Q: Which surface of the target, a hydrogenase maturation protease from Heliobacterium, does the binder cover?

A: The site is a patch of loops bordered by helices and a short stretch of strand, with both nonpolar and polar side chains. All structures and outcomes here are model predictions, untested by experiment.

Q: The target sequence is: MSRRCQPAPESELLILGLGNLLMGDDGLGVYAAEKLLPFRHPPKIDIVDGGTSLLFYLEQISRSRRLLVIDALLGNEPPGSLYRIDLDDISEGTDSFRTAHGIALSDVIALARSHTGFPSQVTIIGAEPLDCHPSIGLSPPVAAALPLLVEQVVHEIRIHCNQKENVLVRPVGTS

The starting design, an 81-residue minibinder, is: MRRFLTLEEALREFFEPLRENRAKVLQIAKNPKRAFAGNLELFEKLLNFVIEIYEKRGYEPVFVVDEDTGDIIAVVFVEKQ

Each mutant is built on the incumbent, the best design so far, and compared with it. What happens when the binder takes Phe15Ala, Ala29Ser and Phe49Ile together?

A: The combination is predicted to boost binding greatly, and it becomes the incumbent. The starting design has no reliable placement on the target, whereas this mutant does. Ser29, in a loop, hydrogen bonds to the backbone of target Asp49, which an alanine side chain cannot do. Ala15 in the first helix grazes target Pro134, and Ile49 in the third makes no lasting contact. Removing bulky rings may help the binder settle, but no single change can be credited.

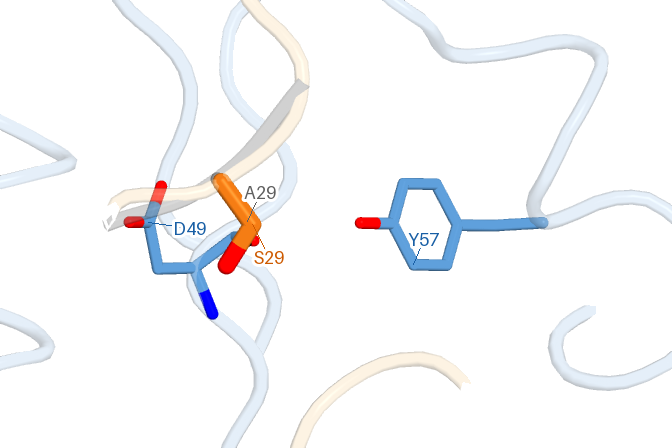
Ala29Ser near target Asp49 and Tyr57, with the old side chain in gray, the new one in orange and target residues in blue. The close-ups each come from a single predicted structure, whose polar contacts are dashed; a bond that most other predictions lack is treated as absent in the text.

Q: What does Glu8Lys do in the first helix?

A: Predicted binding is much weaker. Glu8 rests against target Ile136, and with lysine the binder has no dependable pose. Reversing the charge may disturb the helix or its surroundings, but a contact with an uncharged isoleucine does not explain the loss.

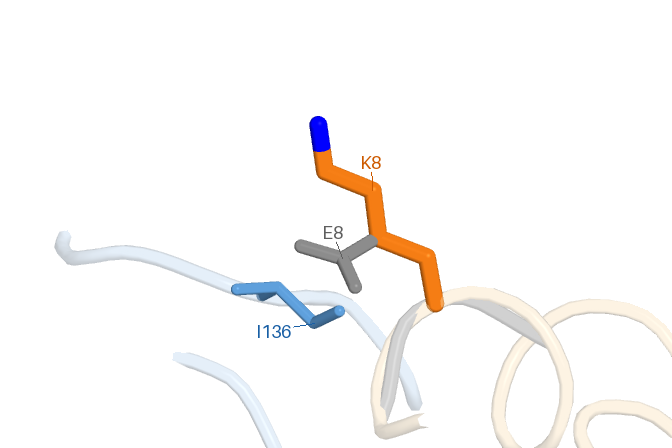
Glu8Lys beside target Ile136.

Q: And Leu18Phe, further along that helix?

A: It is expected to reduce affinity sharply. Leu18 fits against target Leu22, Met23 and Pro134, while the mutant cannot be placed with confidence. Phenylalanine is also hydrophobic, so the likely problem is shape: a broad, rigid ring may not fit where leucine does.

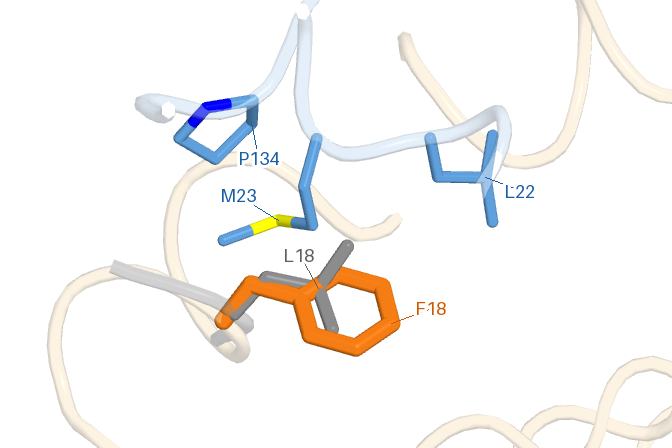
Leu18Phe, overlaid on the incumbent's pose, with target Leu22, Met23 and Pro134.

Q: How do Ala10Phe, Gln27Gly and Val50Phe fare together?

A: This mutant scores far below the incumbent and loses its defined pose. Binder Ala10 touches target Leu22, and binder Val50 touches target Phe56, so rings could crowd both spots. Gln27, on the binder's second strand, lies against target Asn20, Leu21, Gly51 and Thr52. Its side chain hydrogen bonds to the Leu21 backbone, and its own backbone bonds with target Thr52 and Ser53. Glycine removes that side chain and may loosen the strand, though any of these changes could be responsible.

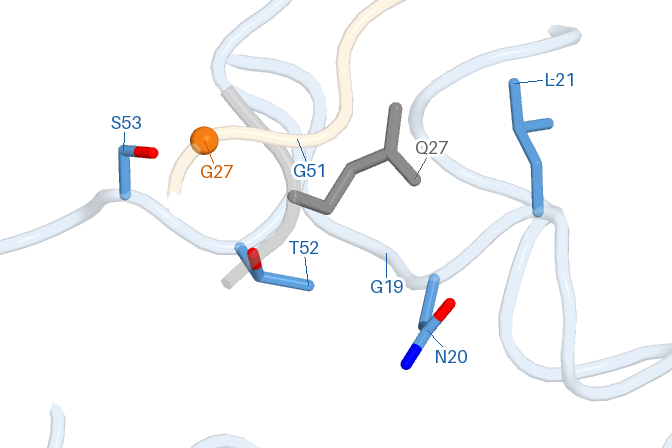
Gln27Gly among target Asn20, Leu21, Gly51, Thr52 and Ser53.

Q: What about Glu8Met, Lys30Ser and Arg34Phe?

A: Together they are predicted to be very harmful, leaving no convincing complex. Binder Lys30 reaches from its loop across target Leu21 and Val30 to form a salt bridge with Glu34, while its backbone bonds to target Asp49. Serine has neither the length nor the charge for that bridge. The mutant also alters binder Glu8, against target Ile136, and binder Arg34, against target Leu37, so the cause is unresolved.

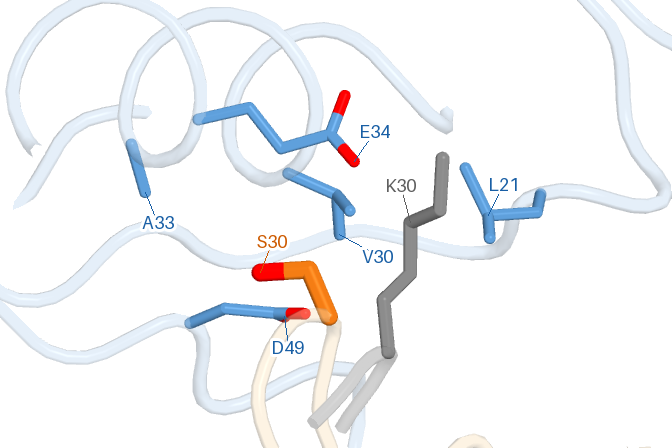
Lys30Ser, overlaid on the incumbent's pose, with target Leu21, Val30, Glu34 and Asp49.

Q: What is the effect of Leu26Gln, on the second strand?

A: It is predicted to diminish binding substantially. Leu26 packs against target Ser53, and glutamine hydrogen bonds to that serine instead, while binder Ser29 comes to rest against target Asp49. A polar group pays a price for leaving water, so the new bond may not make up for leucine's nonpolar packing.

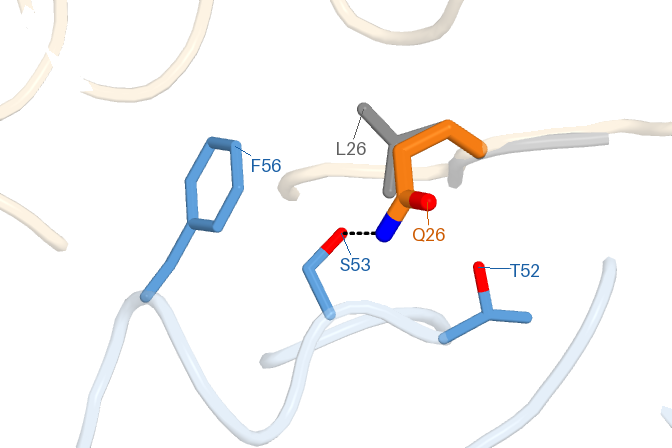
Leu26Gln near target Thr52, Ser53 and Phe56.

Q: Suppose the binder takes Glu8Phe, Arg19Phe and Ser29Asn.

A: Affinity is expected to fall steeply, and the pose becomes uncertain. In the incumbent, Glu8 meets target Ile136, Arg19 meets target Pro134, and Ser29 bonds to the backbone of target Asp49. Asparagine may be too long to reproduce that bond. However, every mutant that replaces Glu8 fares poorly, so that change is also a suspect.

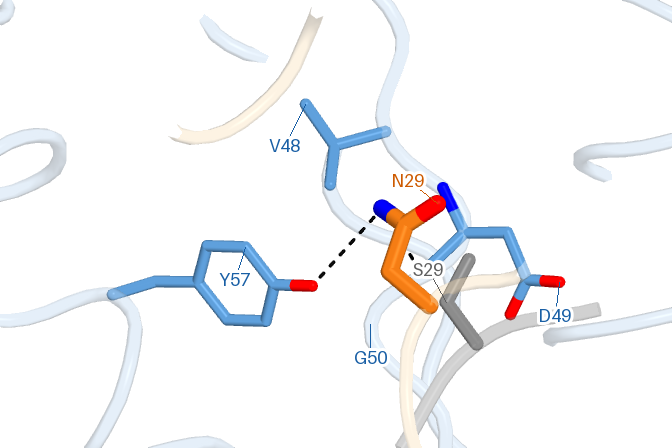
Ser29Asn near target Val48, Asp49, Gly50 and Tyr57.

Q: How does Ala35Leu, in the second helix, compare?

A: It scores far below the incumbent. Ala35 only brushes target Asp49, Tyr57 and Gln60, and with leucine no reliable pose emerges. Such light contact can look like room to fill, but the space probably suits a methyl group and little more.

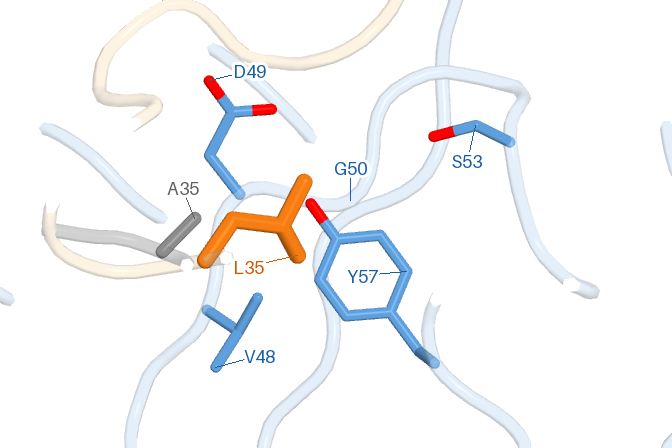
Ala35Leu, overlaid on the incumbent's pose, near target Asp49, Ser53 and Tyr57.

Q: What comes of Asn31His, in the loop before that helix?

A: It is predicted to be harmless but no real help, so the incumbent stays. Asn31 skims target Asp49, whereas histidine leans on target Glu34 and hydrogen bonds to it. Binder Ser29 also gains contact with Asp49, but binder Lys30 loses its salt bridge to Glu34. The gains and the loss plausibly cancel.

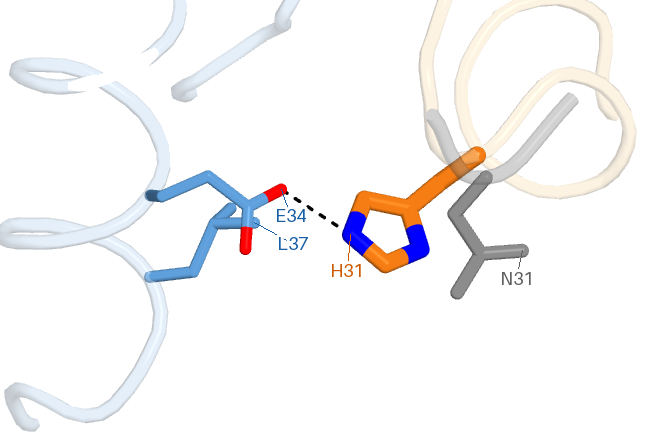
Asn31His with target Glu34 and Leu37.

Q: And the combination of Leu26Met, Gln27Glu and Phe36Tyr?

A: Predicted binding is far weaker, with no settled placement. These changes look conservative, yet methionine alters the shape that meets target Ser53, and tyrosine adds a hydroxyl where Phe36 packs against target Phe56 and Tyr57. Glutamate lacks the amide hydrogen-bond donor of Gln27 and would put a charge beside the target's Leu21 backbone. Their separate effects are unknown.

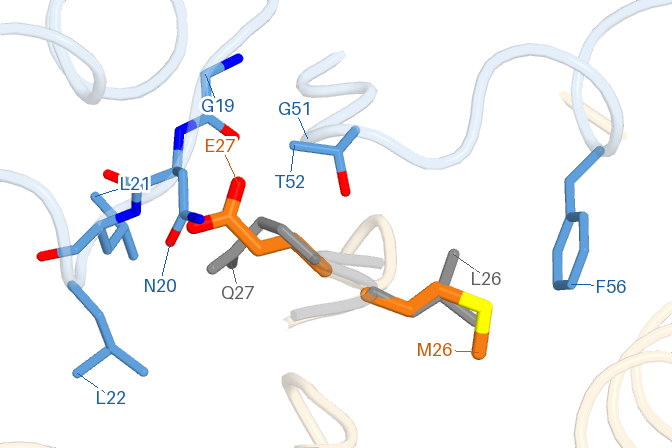
Gln27Glu and Leu26Met, overlaid on the incumbent's pose, with target Asn20, Leu21, Gly51, Thr52 and Phe56.

Q: What does Leu42Asn do in the third helix?

A: It is predicted to be very harmful. Neither side chain keeps any contact with the target, so the interface offers no explanation. Asparagine is polar and a poor helix former, and it may unsettle the binder's own fold.

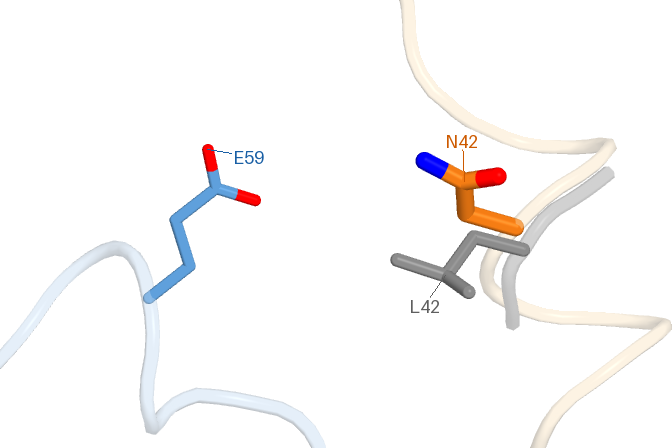
Leu42Asn with target Glu59.

Q: Back on the second strand, what about Leu26Lys?

A: This change is expected to reduce affinity severely. Where leucine lies against target Ser53, lysine leaves the binder without a trustworthy pose. Since glutamine also fares badly, and so does the mutant containing methionine, the position seems to want leucine's branched, nonpolar shape.

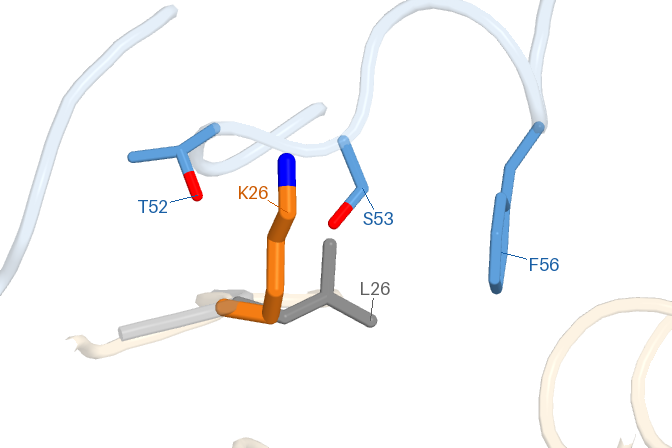
Leu26Lys near target Thr52, Ser53 and Phe56.

Q: How does Ala37Lys fare, in the loop after the second helix?

A: It is predicted to be helpful, and the mutant becomes the incumbent. Ala37 has no steady contact with the target, but lysine is long enough to form a salt bridge with target Asp46. Binder Ser29 also settles against target Asp49. The gain probably comes from adding a charge pair without giving up an existing contact.

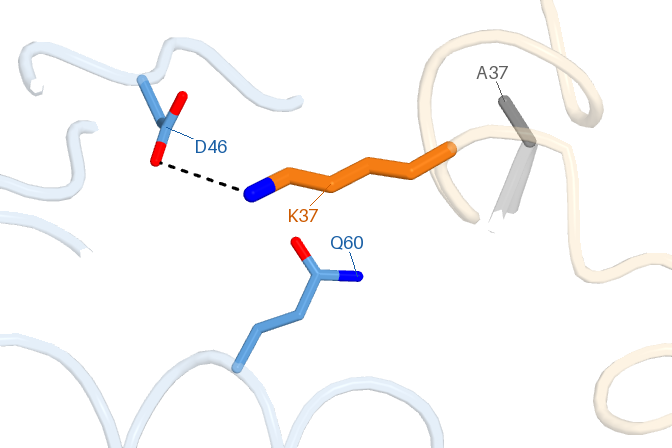
Ala37Lys with target Asp46 and Gln60.

Q: What about Ile28Leu, just past the second strand?

A: It is expected to enhance affinity, so it is carried forward with Lys37. Ile28 makes a backbone hydrogen bond to target Tyr57, whereas leucine packs against target Phe56. Binder Ala10 regains its apparently marginal contact with target Leu22. Meanwhile, binder Ser29 loses its bond to the Asp49 backbone, though it bonds to that side chain, and binder Lys30 leaves target Leu21 and Val30. Leucine branches farther from the backbone, which may let it reach the aromatic ring and outweigh those losses.

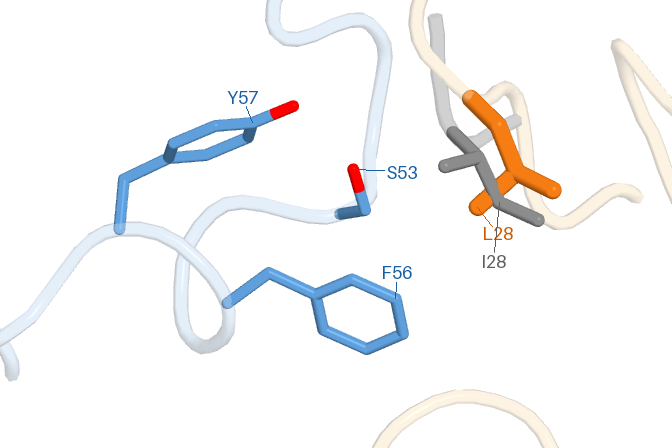
Ile28Leu with target Ser53, Phe56 and Tyr57.

Q: What is the result of Arg19Tyr in the first helix?

A: Predicted binding is essentially unchanged, and the incumbent keeps arginine. Arg19 rests on target Pro134, and tyrosine covers both Pro134 and His133. Binder Leu18 also picks up contact with Pro134, and binder Arg34 forms a salt bridge with target Asp49. The extra contacts bring no clear benefit, and this position seems to accept either large side chain.

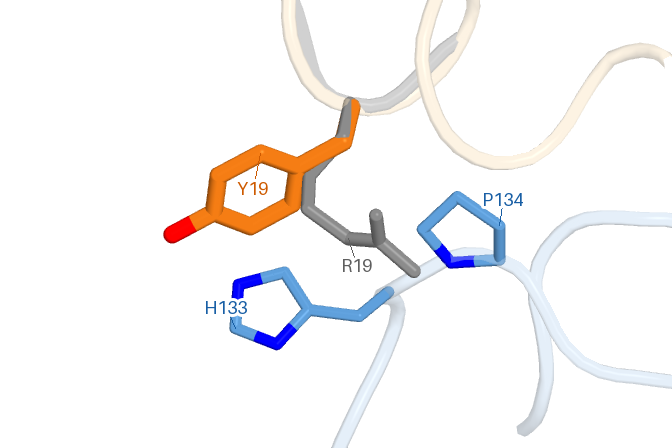
Arg19Tyr beside target His133 and Pro134.

Q: And Leu11Thr, in the same helix?

A: It is predicted to diminish binding greatly. Leu11 spans target Pro134, Ser135 and Ile136, and the mutant has no well-defined pose. Threonine is shorter, more polar and less suited to a helix, so it probably cannot cover this largely nonpolar loop.

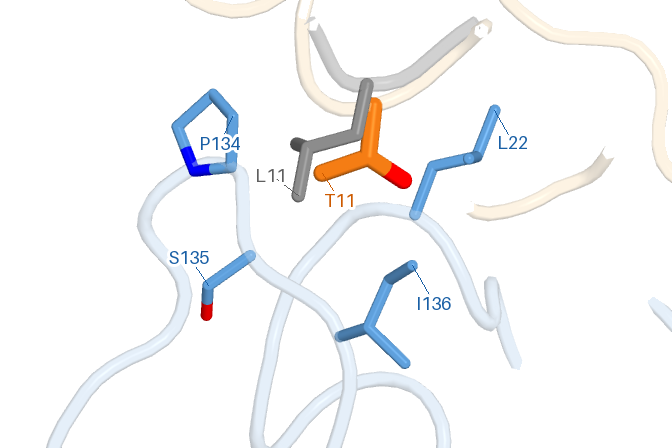
Leu11Thr with target Leu22, Pro134, Ser135 and Ile136.

Q: What happens with Leu28Ser, Ser29Arg and Leu46Ala?

A: The mutant scores far below the incumbent and cannot be docked reliably. Binder Leu28 and Leu46 both pack against target Phe56, and shrinking them would strip nonpolar cover from that ring. Arginine could in principle pair with target Asp49, but it may be too bulky where Ser29 fits closely. The changes cannot be judged separately.

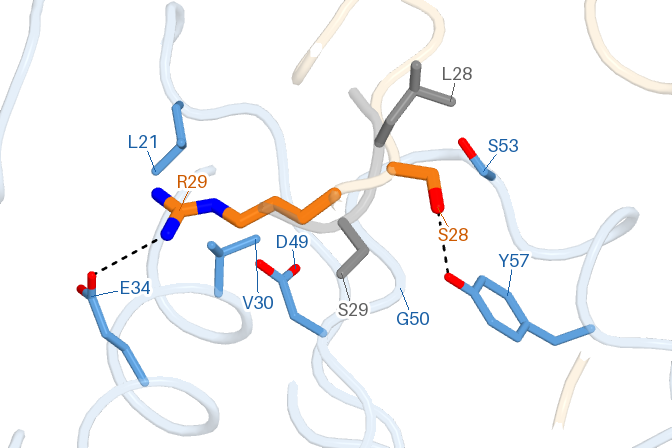
Ser29Arg and Leu28Ser near target Glu34, Asp49, Ser53 and Tyr57.

Q: Which design is best overall?

A: The one carrying Phe15Ala, Ile28Leu, Ala29Ser, Ala37Lys and Phe49Ile. Its predicted binding is far stronger than that of the start, and its interface is modelled with confidence.

Its sequence is: MRRFLTLEEALREFAEPLRENRAKVLQLSKNPKRAFKGNLELFEKLLNIVIEIYEKRGYEPVFVVDEDTGDIIAVVFVEKQ

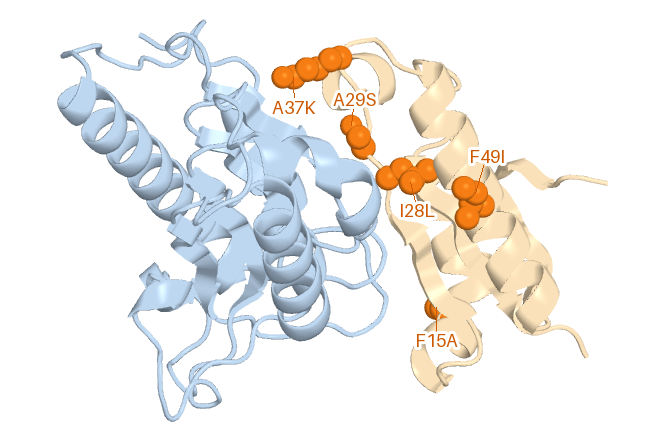
The whole final complex, with the target in pale blue, the binder in pale orange and side chains that differ from the start as orange spheres.

Q: So what does this target want from a binder?

A: The predictions favor well-fitted nonpolar side chains on two patches. Binder Leu7, Leu11 and Leu18 cover the target loops bearing Leu21 to Met23 and Pro134 to Ile136. Binder Leu28, Phe36, Phe43, Leu46, Leu47 and Val50 gather around target Phe56. In between, the binder's strand bonds to target Thr52 and Ser53, with leucine preferred at 26 and the Gln27 amide reaching the target's Leu21 backbone.

Polar residues complete the predicted interface: a small serine at binder position 29 for target Asp49, and lysines at 30 and 37 for target Glu34 and Asp46. Binder positions 19 and 31 tolerate some variation.

The predictions argue against extra bulk at binder positions 18 and 35, polar replacements for Leu11, Leu26 or Leu42, and replacing Glu8. They also suggest that a new contact is worth only as much as it adds over the packing or pairing it displaces.